Engineer: The target is an OB domain-containing protein from the TACK group, with this sequence: MALQVRVSELKRGVKHVVVEGVVRDMGPVKEFQLPEPLEPARYATATLADDSGEIKLTLWNYDMEGVEAGKRIRVEDGYVTSFKGRLQLNVGFTGRVVLLGAT

The starting design is a 92-residue minibinder: NEAVERLFKVVDENAGTIKELLEKFPDDPEAFKAVLDYKLRKRQGVVFGEKVDKIVEVFVLSLVEALKQGEDIDRKTIVEILRASLEVVENQ

Where does it sit on the target?

Analyst: Binder helix 1 rests against target P35. Helix 2 crosses a largely aromatic surface that includes target F32, L34, W60, Y79, F83 and F93, while helix 3 meets target R12 and the stretch from T81 to K84. Every structure and binding outcome here is a computed prediction, not a measurement.

Engineer: Take the start as our working design, and compare each mutant with the best so far. Rate binder Y38->W as positive, negative or null for affinity.

Analyst: Negative, by prediction. Binder Y38, on helix 2, lies against target L34 and W60 and hydrogen bonds to target N61. The mutant has no reliable pose. Tryptophan is still aromatic, but it is larger and lacks the hydroxyl, so it probably cannot reproduce that combination of fit and polar contact.

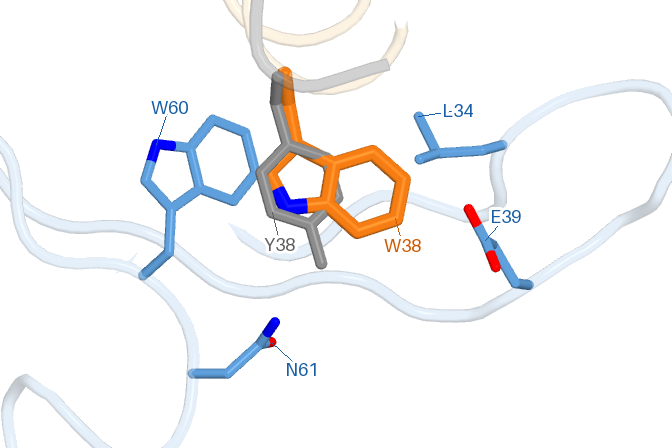
Y38->W overlaid on the earlier pose, with the old side chain gray, the new one orange, and target L34, E39, W60 and N61 blue. Only one of the repeated predictions is pictured each time, with dashes for its possible hydrogen bonds; some don't hold up in repeat predictions, and the text doesn't count them.

Engineer: What happens to binding if we go with Y38->M?

Analyst: Predicted binding gets weaker, and again the binder's placement is uncertain. Methionine is hydrophobic and flexible, but offers neither a ring for target W60 nor a hydroxyl for target N61. Together, these substitutions suggest that hydrophobic bulk alone is not enough here.

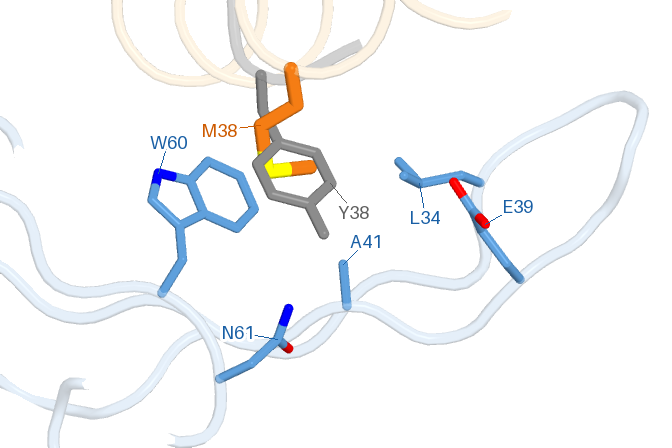
Y38->M overlaid on the earlier pose, near target L34, E39, W60 and N61.

Engineer: Does L21->V + K42->R + K54->H impair binding to the target?

Analyst: Yes, modelled binding is badly impaired. In the working design, binder L21 touches target P35, binder K42 lies against target F93, and binder K54 meets target R12. The mutant alters all three helices and yields no dependable pose, so the loss cannot be assigned to any one substitution.

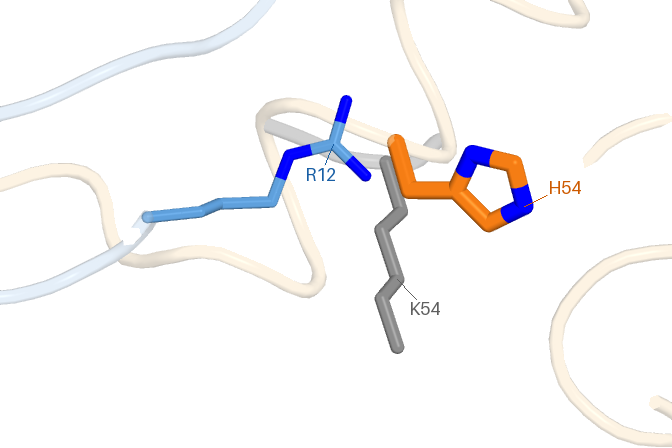
K54->H overlaid on the earlier pose, beside target R12.

Engineer: Is binding lower or higher after R43->Y?

Analyst: Much higher, in the prediction. Binder R43 on helix 2 forms a salt bridge with target E39. Tyrosine keeps that partner through a hydrogen bond and adds packing against target P37. Aromatic rings stack well on proline, so it plausibly serves both the polar and nonpolar parts of this patch. Elsewhere, binder D28 gains a salt bridge with target K30. This mutant becomes the working design.

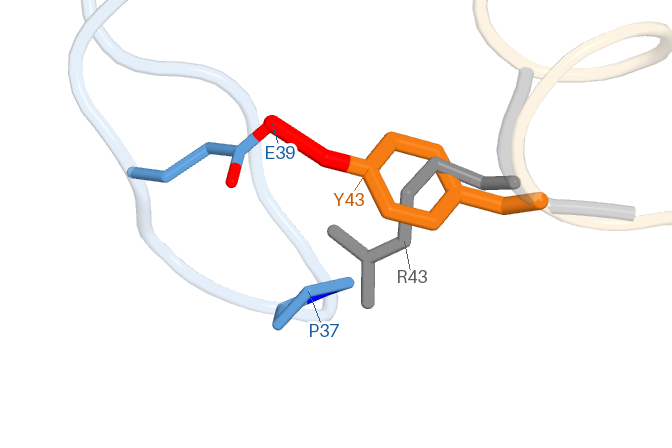
R43->Y with target P37 and E39.

Engineer: Is E30->M predicted to improve on that working design?

Analyst: No, it is a step backward. Both glutamate and methionine at this helix 2 position lie against target F83, while binder L61 loses its contact with target K84 in the mutant. The local packing does not explain the drop. Charge may matter, since binder E30 pairs with target R86 in the starting model, although that bridge is absent from the working design.

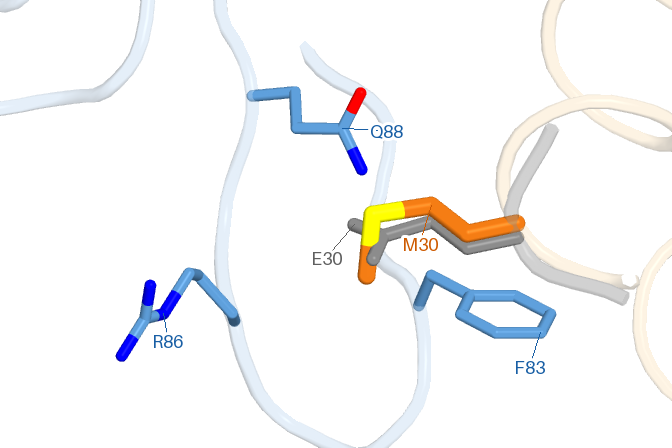
E30->M with target F83, R86 and Q88.

Engineer: What verdict would you give D28->K?

Analyst: Unfavourable; computed binding falls sharply. Binder D28 sits in the loop before helix 2 and pairs with target K30. The mutant cannot be placed with confidence, but a likely cause is that lysine turns an attraction into repulsion between positive charges.

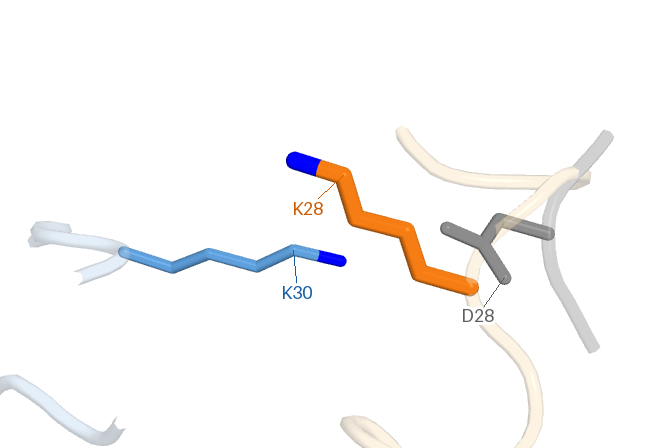
D28->K overlaid on the earlier pose, beside target K30.

Engineer: Rate D53->A as positive, negative or null for affinity.

Analyst: Strongly negative, as modelled. Binder D53 on helix 3 nestles against target R12 and T81, forms a salt bridge with that arginine, and hydrogen bonds to the backbone of target S82. Alanine's methyl group can make neither polar interaction, and no trustworthy pose emerges. The aspartate appears to anchor this helix.

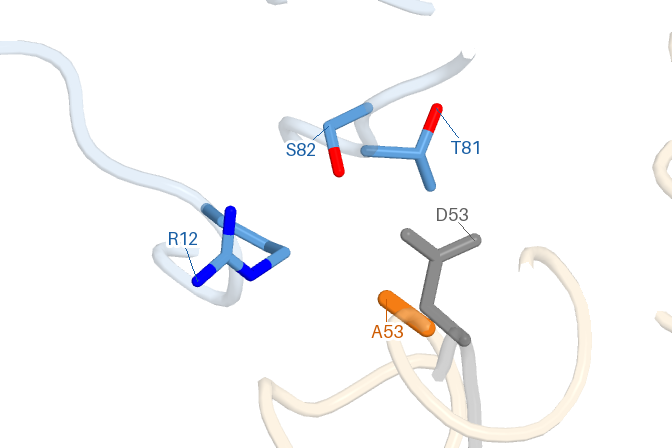
D53->A with target R12, T81 and S82.

Engineer: What happens to binding with R41->L?

Analyst: Very little; the prediction is roughly unchanged. Binder R41 on helix 2 hydrogen bonds to target Y79 and lies against target Y79 and F93, whereas leucine has no lasting contact. Binder Y38 and K39 also lose hydrogen bonds to target N61 and E36, respectively, and binder Y43 leaves target P37. New packing may offset this, as binder T17 and L21 reach target L38 and binder F25 meets target F32. The working design keeps R41.

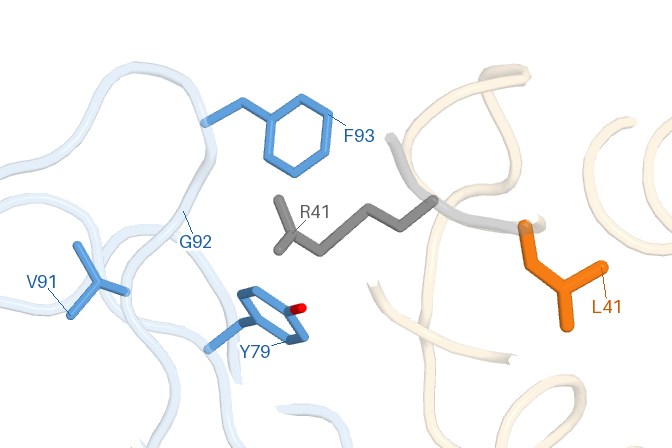
R41->L with target Y79, V91, G92 and F93.

Engineer: Does A34->R impair binding?

Analyst: Yes, severely, according to the prediction. Binder A34 on helix 2 only grazes target Y43 and W60. There is no settled pose for the mutant, but a long, charged side chain may be hard to accommodate against those rings, where it would have to shed water.

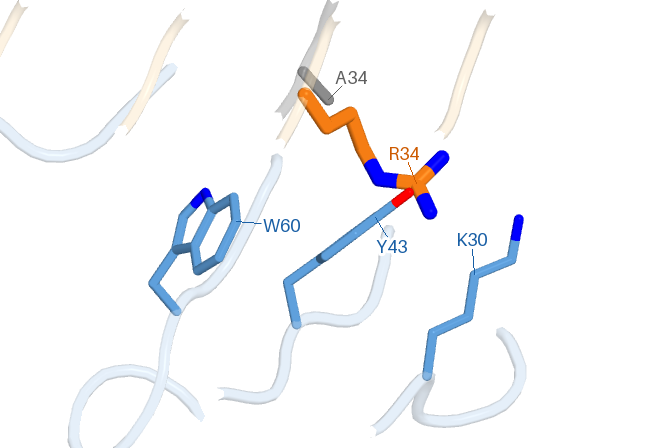
A34->R overlaid on the earlier pose, near target K30, Y43 and W60.

Engineer: Is binding lower or higher after L21->W?

Analyst: Predicted binding is much lower. Binder L21 on helix 1 rests on target P35, while tryptophan loses that contact and merely brushes target L34. Binder F25 picks up target F32, but binder L61 lets go of target K84. The large ring seems a poor match for this target loop.

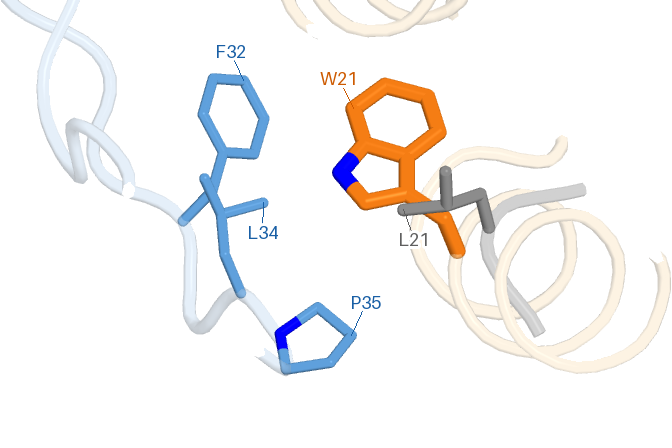
L21->W with target F32, L34 and P35.

Engineer: Is L21->Y expected to be an improvement on the working design?

Analyst: No, it is predicted to be a large step backward. Tyrosine retains target P35 and adds target L34, but the binder shifts and its Y43 loses the hydrogen bond to target E39. With either aromatic at binder position 21, extra bulk appears to disturb contacts elsewhere, so more local packing need not mean a better interface.

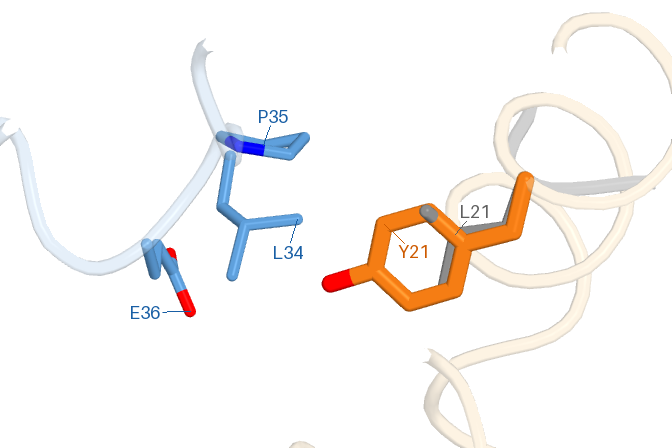
L21->Y with target L34, P35 and E36.

Engineer: What is your verdict on R41->K?

Analyst: Neutral; computed binding is flat. Lysine still lies against target Y79 but gives up arginine's hydrogen bond to it and the contact with target F93. Binder E30 meanwhile gains a salt bridge with target K56. As with leucine, the arginine's contacts look replaceable, and the working design stays as it is.

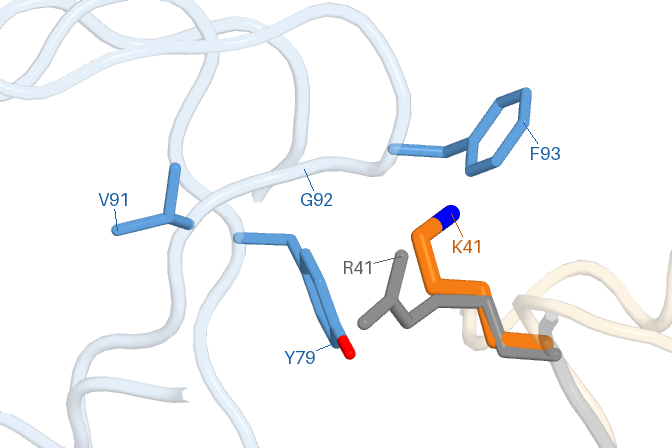
R41->K with target Y79, V91, G92 and F93.

Engineer: Rate A34->E + G49->K + E50->Q as positive, negative or null.

Analyst: Negative, with a large predicted loss. In the working design, binder A34 skims target Y43 and W60, binder loop residue G49 skims target G13, and binder E50 on helix 3 touches target R12. The mutant's pose is unresolved. Placing an acid by the aromatic rings could hurt, as could making the binder more positive near target R12, but these effects cannot be separated.

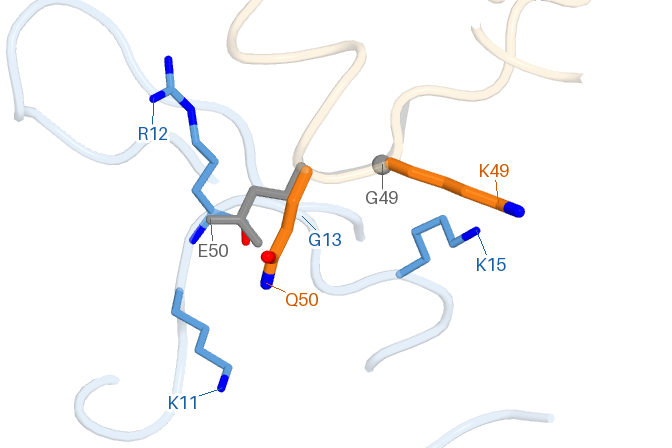
G49->K + E50->Q overlaid on the earlier pose, near target K11, R12, G13 and K15.

Engineer: What happens if we go with V47->A + D53->I + L61->M?

Analyst: Binding is expected to get far weaker, and the mutant has no convincing placement. Beforehand, binder loop residue V47 touches target K15, binder D53 engages target R12, T81 and S82, and binder L61 on helix 3 covers target F83 and K84. Losing the aspartate could be enough, judging by D53->A, though the other substitutions may contribute.

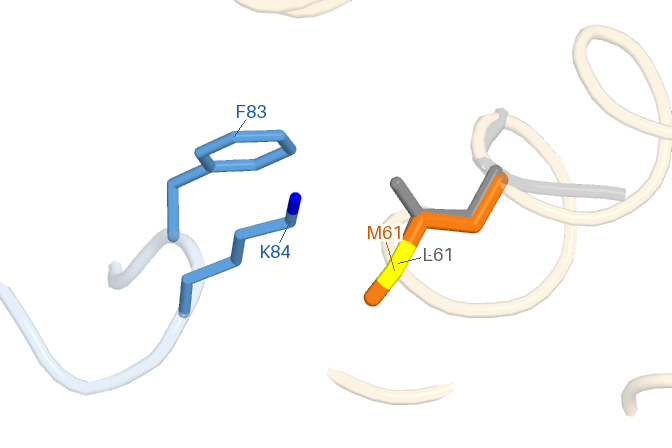
L61->M overlaid on the earlier pose, beside target F83 and K84.

Engineer: Does E30->W impair binding?

Analyst: Yes, predicted binding suffers greatly. Binder E30 lies against target F83, and with tryptophan there is no firm pose to inspect. Since methionine also does worse, I infer that this position prefers an acidic or polar side chain despite its aromatic neighbour.

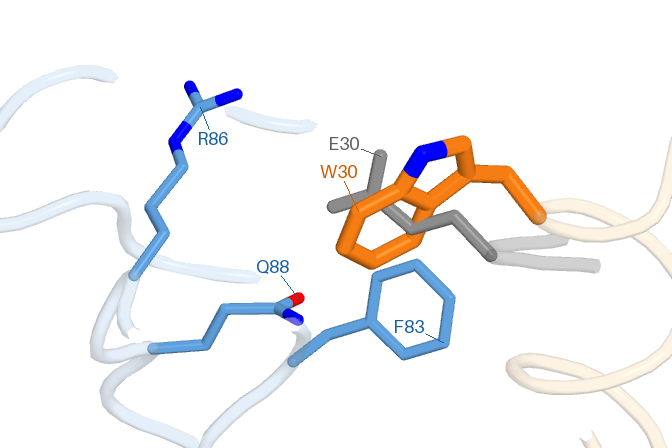
E30->W overlaid on the earlier pose, near target F83, R86 and Q88.

Engineer: Is binding lower or higher after E57->T?

Analyst: Far lower, as computed. Binder E57 on helix 3 forms a salt bridge with target R12, lies along target F83 and hydrogen bonds to the backbone of target K84. The mutant's arrangement is uncertain, but threonine is uncharged and probably too short to span those partners.

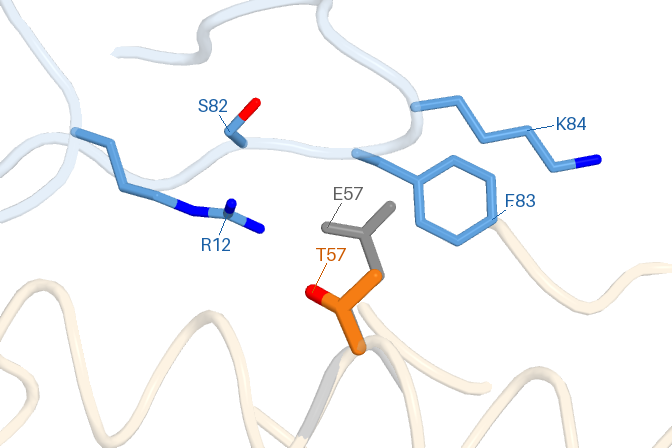
E57->T overlaid on the earlier pose, near target R12, S82, F83 and K84.

Engineer: Is K39->Y predicted to improve on the working design?

Analyst: Yes, it is an improvement. Binder K39 on helix 2 touches target L34 and hydrogen bonds to the backbone of target P35 and E36. Tyrosine trades these for packing against target L38. Binder Y43 also changes partners, leaving target P37 and the E39 hydrogen bond for target L34 and L38. More hydrophobic contact along this loop may outweigh the lost hydrogen bonds. The working design now carries K39->Y + R43->Y.

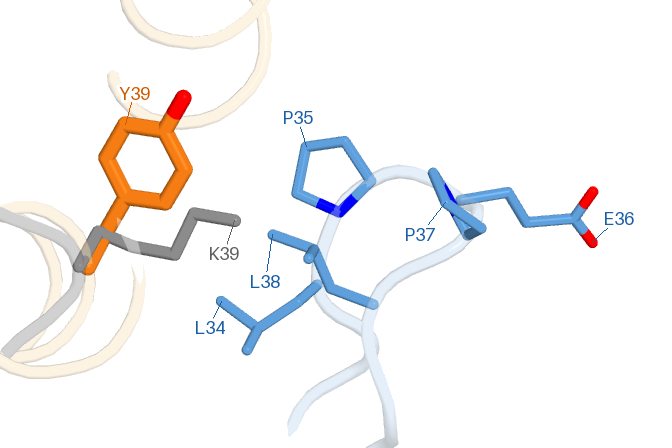
K39->Y with target L34, P35, E36, P37 and L38.

Engineer: What verdict would you give A34->I?

Analyst: Favourable; modelled binding goes up. Binder A34 by now rests against target Y43, and isoleucine reaches target W60 as well. Binder V35 also meets target Y43, while the binder's own Y43 regains target P37 and the E39 hydrogen bond. In exchange, binder T17, Y38 and Y39 lose target P35, L34 and L38, respectively. Isoleucine probably fills space against the rings without the cost of burying a charge, which fits the poorer arginine and glutamate mutants. It is carried forward.

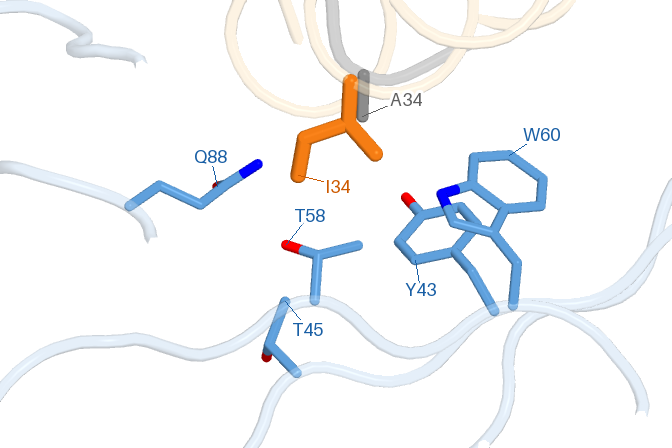
A34->I with target Y43, T45, T58, W60 and Q88.

Engineer: Rate Y39->K + R41->E + K42->R as positive, negative or null for affinity.

Analyst: Positive, by prediction. Binder Y39 now only brushes target E36, and restoring lysine recovers target L34 and the backbone hydrogen bonds to target P35 and E36. Binder E41 keeps arginine's packing against target Y79 and F93, adds target G92, and hydrogen bonds to the F93 backbone. Binder R42 rests on target F93 as lysine does.

Elsewhere, binder T17, Y38 and V47 regain target P35, L34 and K15, respectively, while binder F25 loses target F32. The added backbone bonds may help, but no substitution can take the credit alone. All three enter the working design.

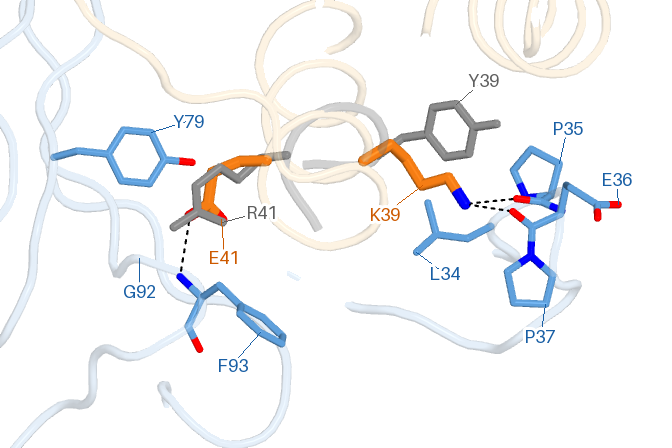
Y39->K + R41->E with target L34, P35, E36, P37, Y79, G92 and F93.

Engineer: Which design comes out best overall?

Analyst: That last mutant, which is predicted to bind far better than the start and has a confidently modelled interface. With position 39 back to lysine, it differs from the start by A34->I + R41->E + K42->R + R43->Y.

Its sequence is: NEAVERLFKVVDENAGTIKELLEKFPDDPEAFKIVLDYKLERYQGVVFGEKVDKIVEVFVLSLVEALKQGEDIDRKTIVEILRASLEVVENQ

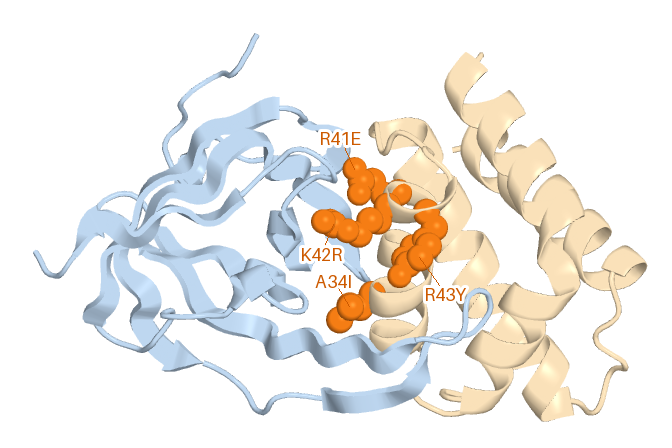
The whole final complex, with the target pale blue, the binder pale orange, and the side chains that differ from the start as orange spheres.

Engineer: So what does this target want from a binder?

Analyst: The predictions favour acidic side chains at binder positions 53 and 57, where they pair with target R12 and reach the backbone of target S82 and K84. On binder helix 2, they favour isoleucine at 34 against target Y43 and W60, and tyrosines at 38 and 43, whose rings pack while they hydrogen bond to target N61 and E39. They also favour keeping binder L21 against target P35, binder D28 near target K30, and binder E30 beside target F83 and R86.

Binder position 39 can use tyrosine or lysine, apparently depending on its neighbours. Position 41 tolerates varied chemistry, and binder E41 and R42 are supported only as a set with K39. The predictions argue against large aromatics at binder 21, a positive charge at 28, hydrophobic replacements at 30, arginine and possibly any charge at 34, replacing the tyrosine at 38, and removing either acid at 53 or 57.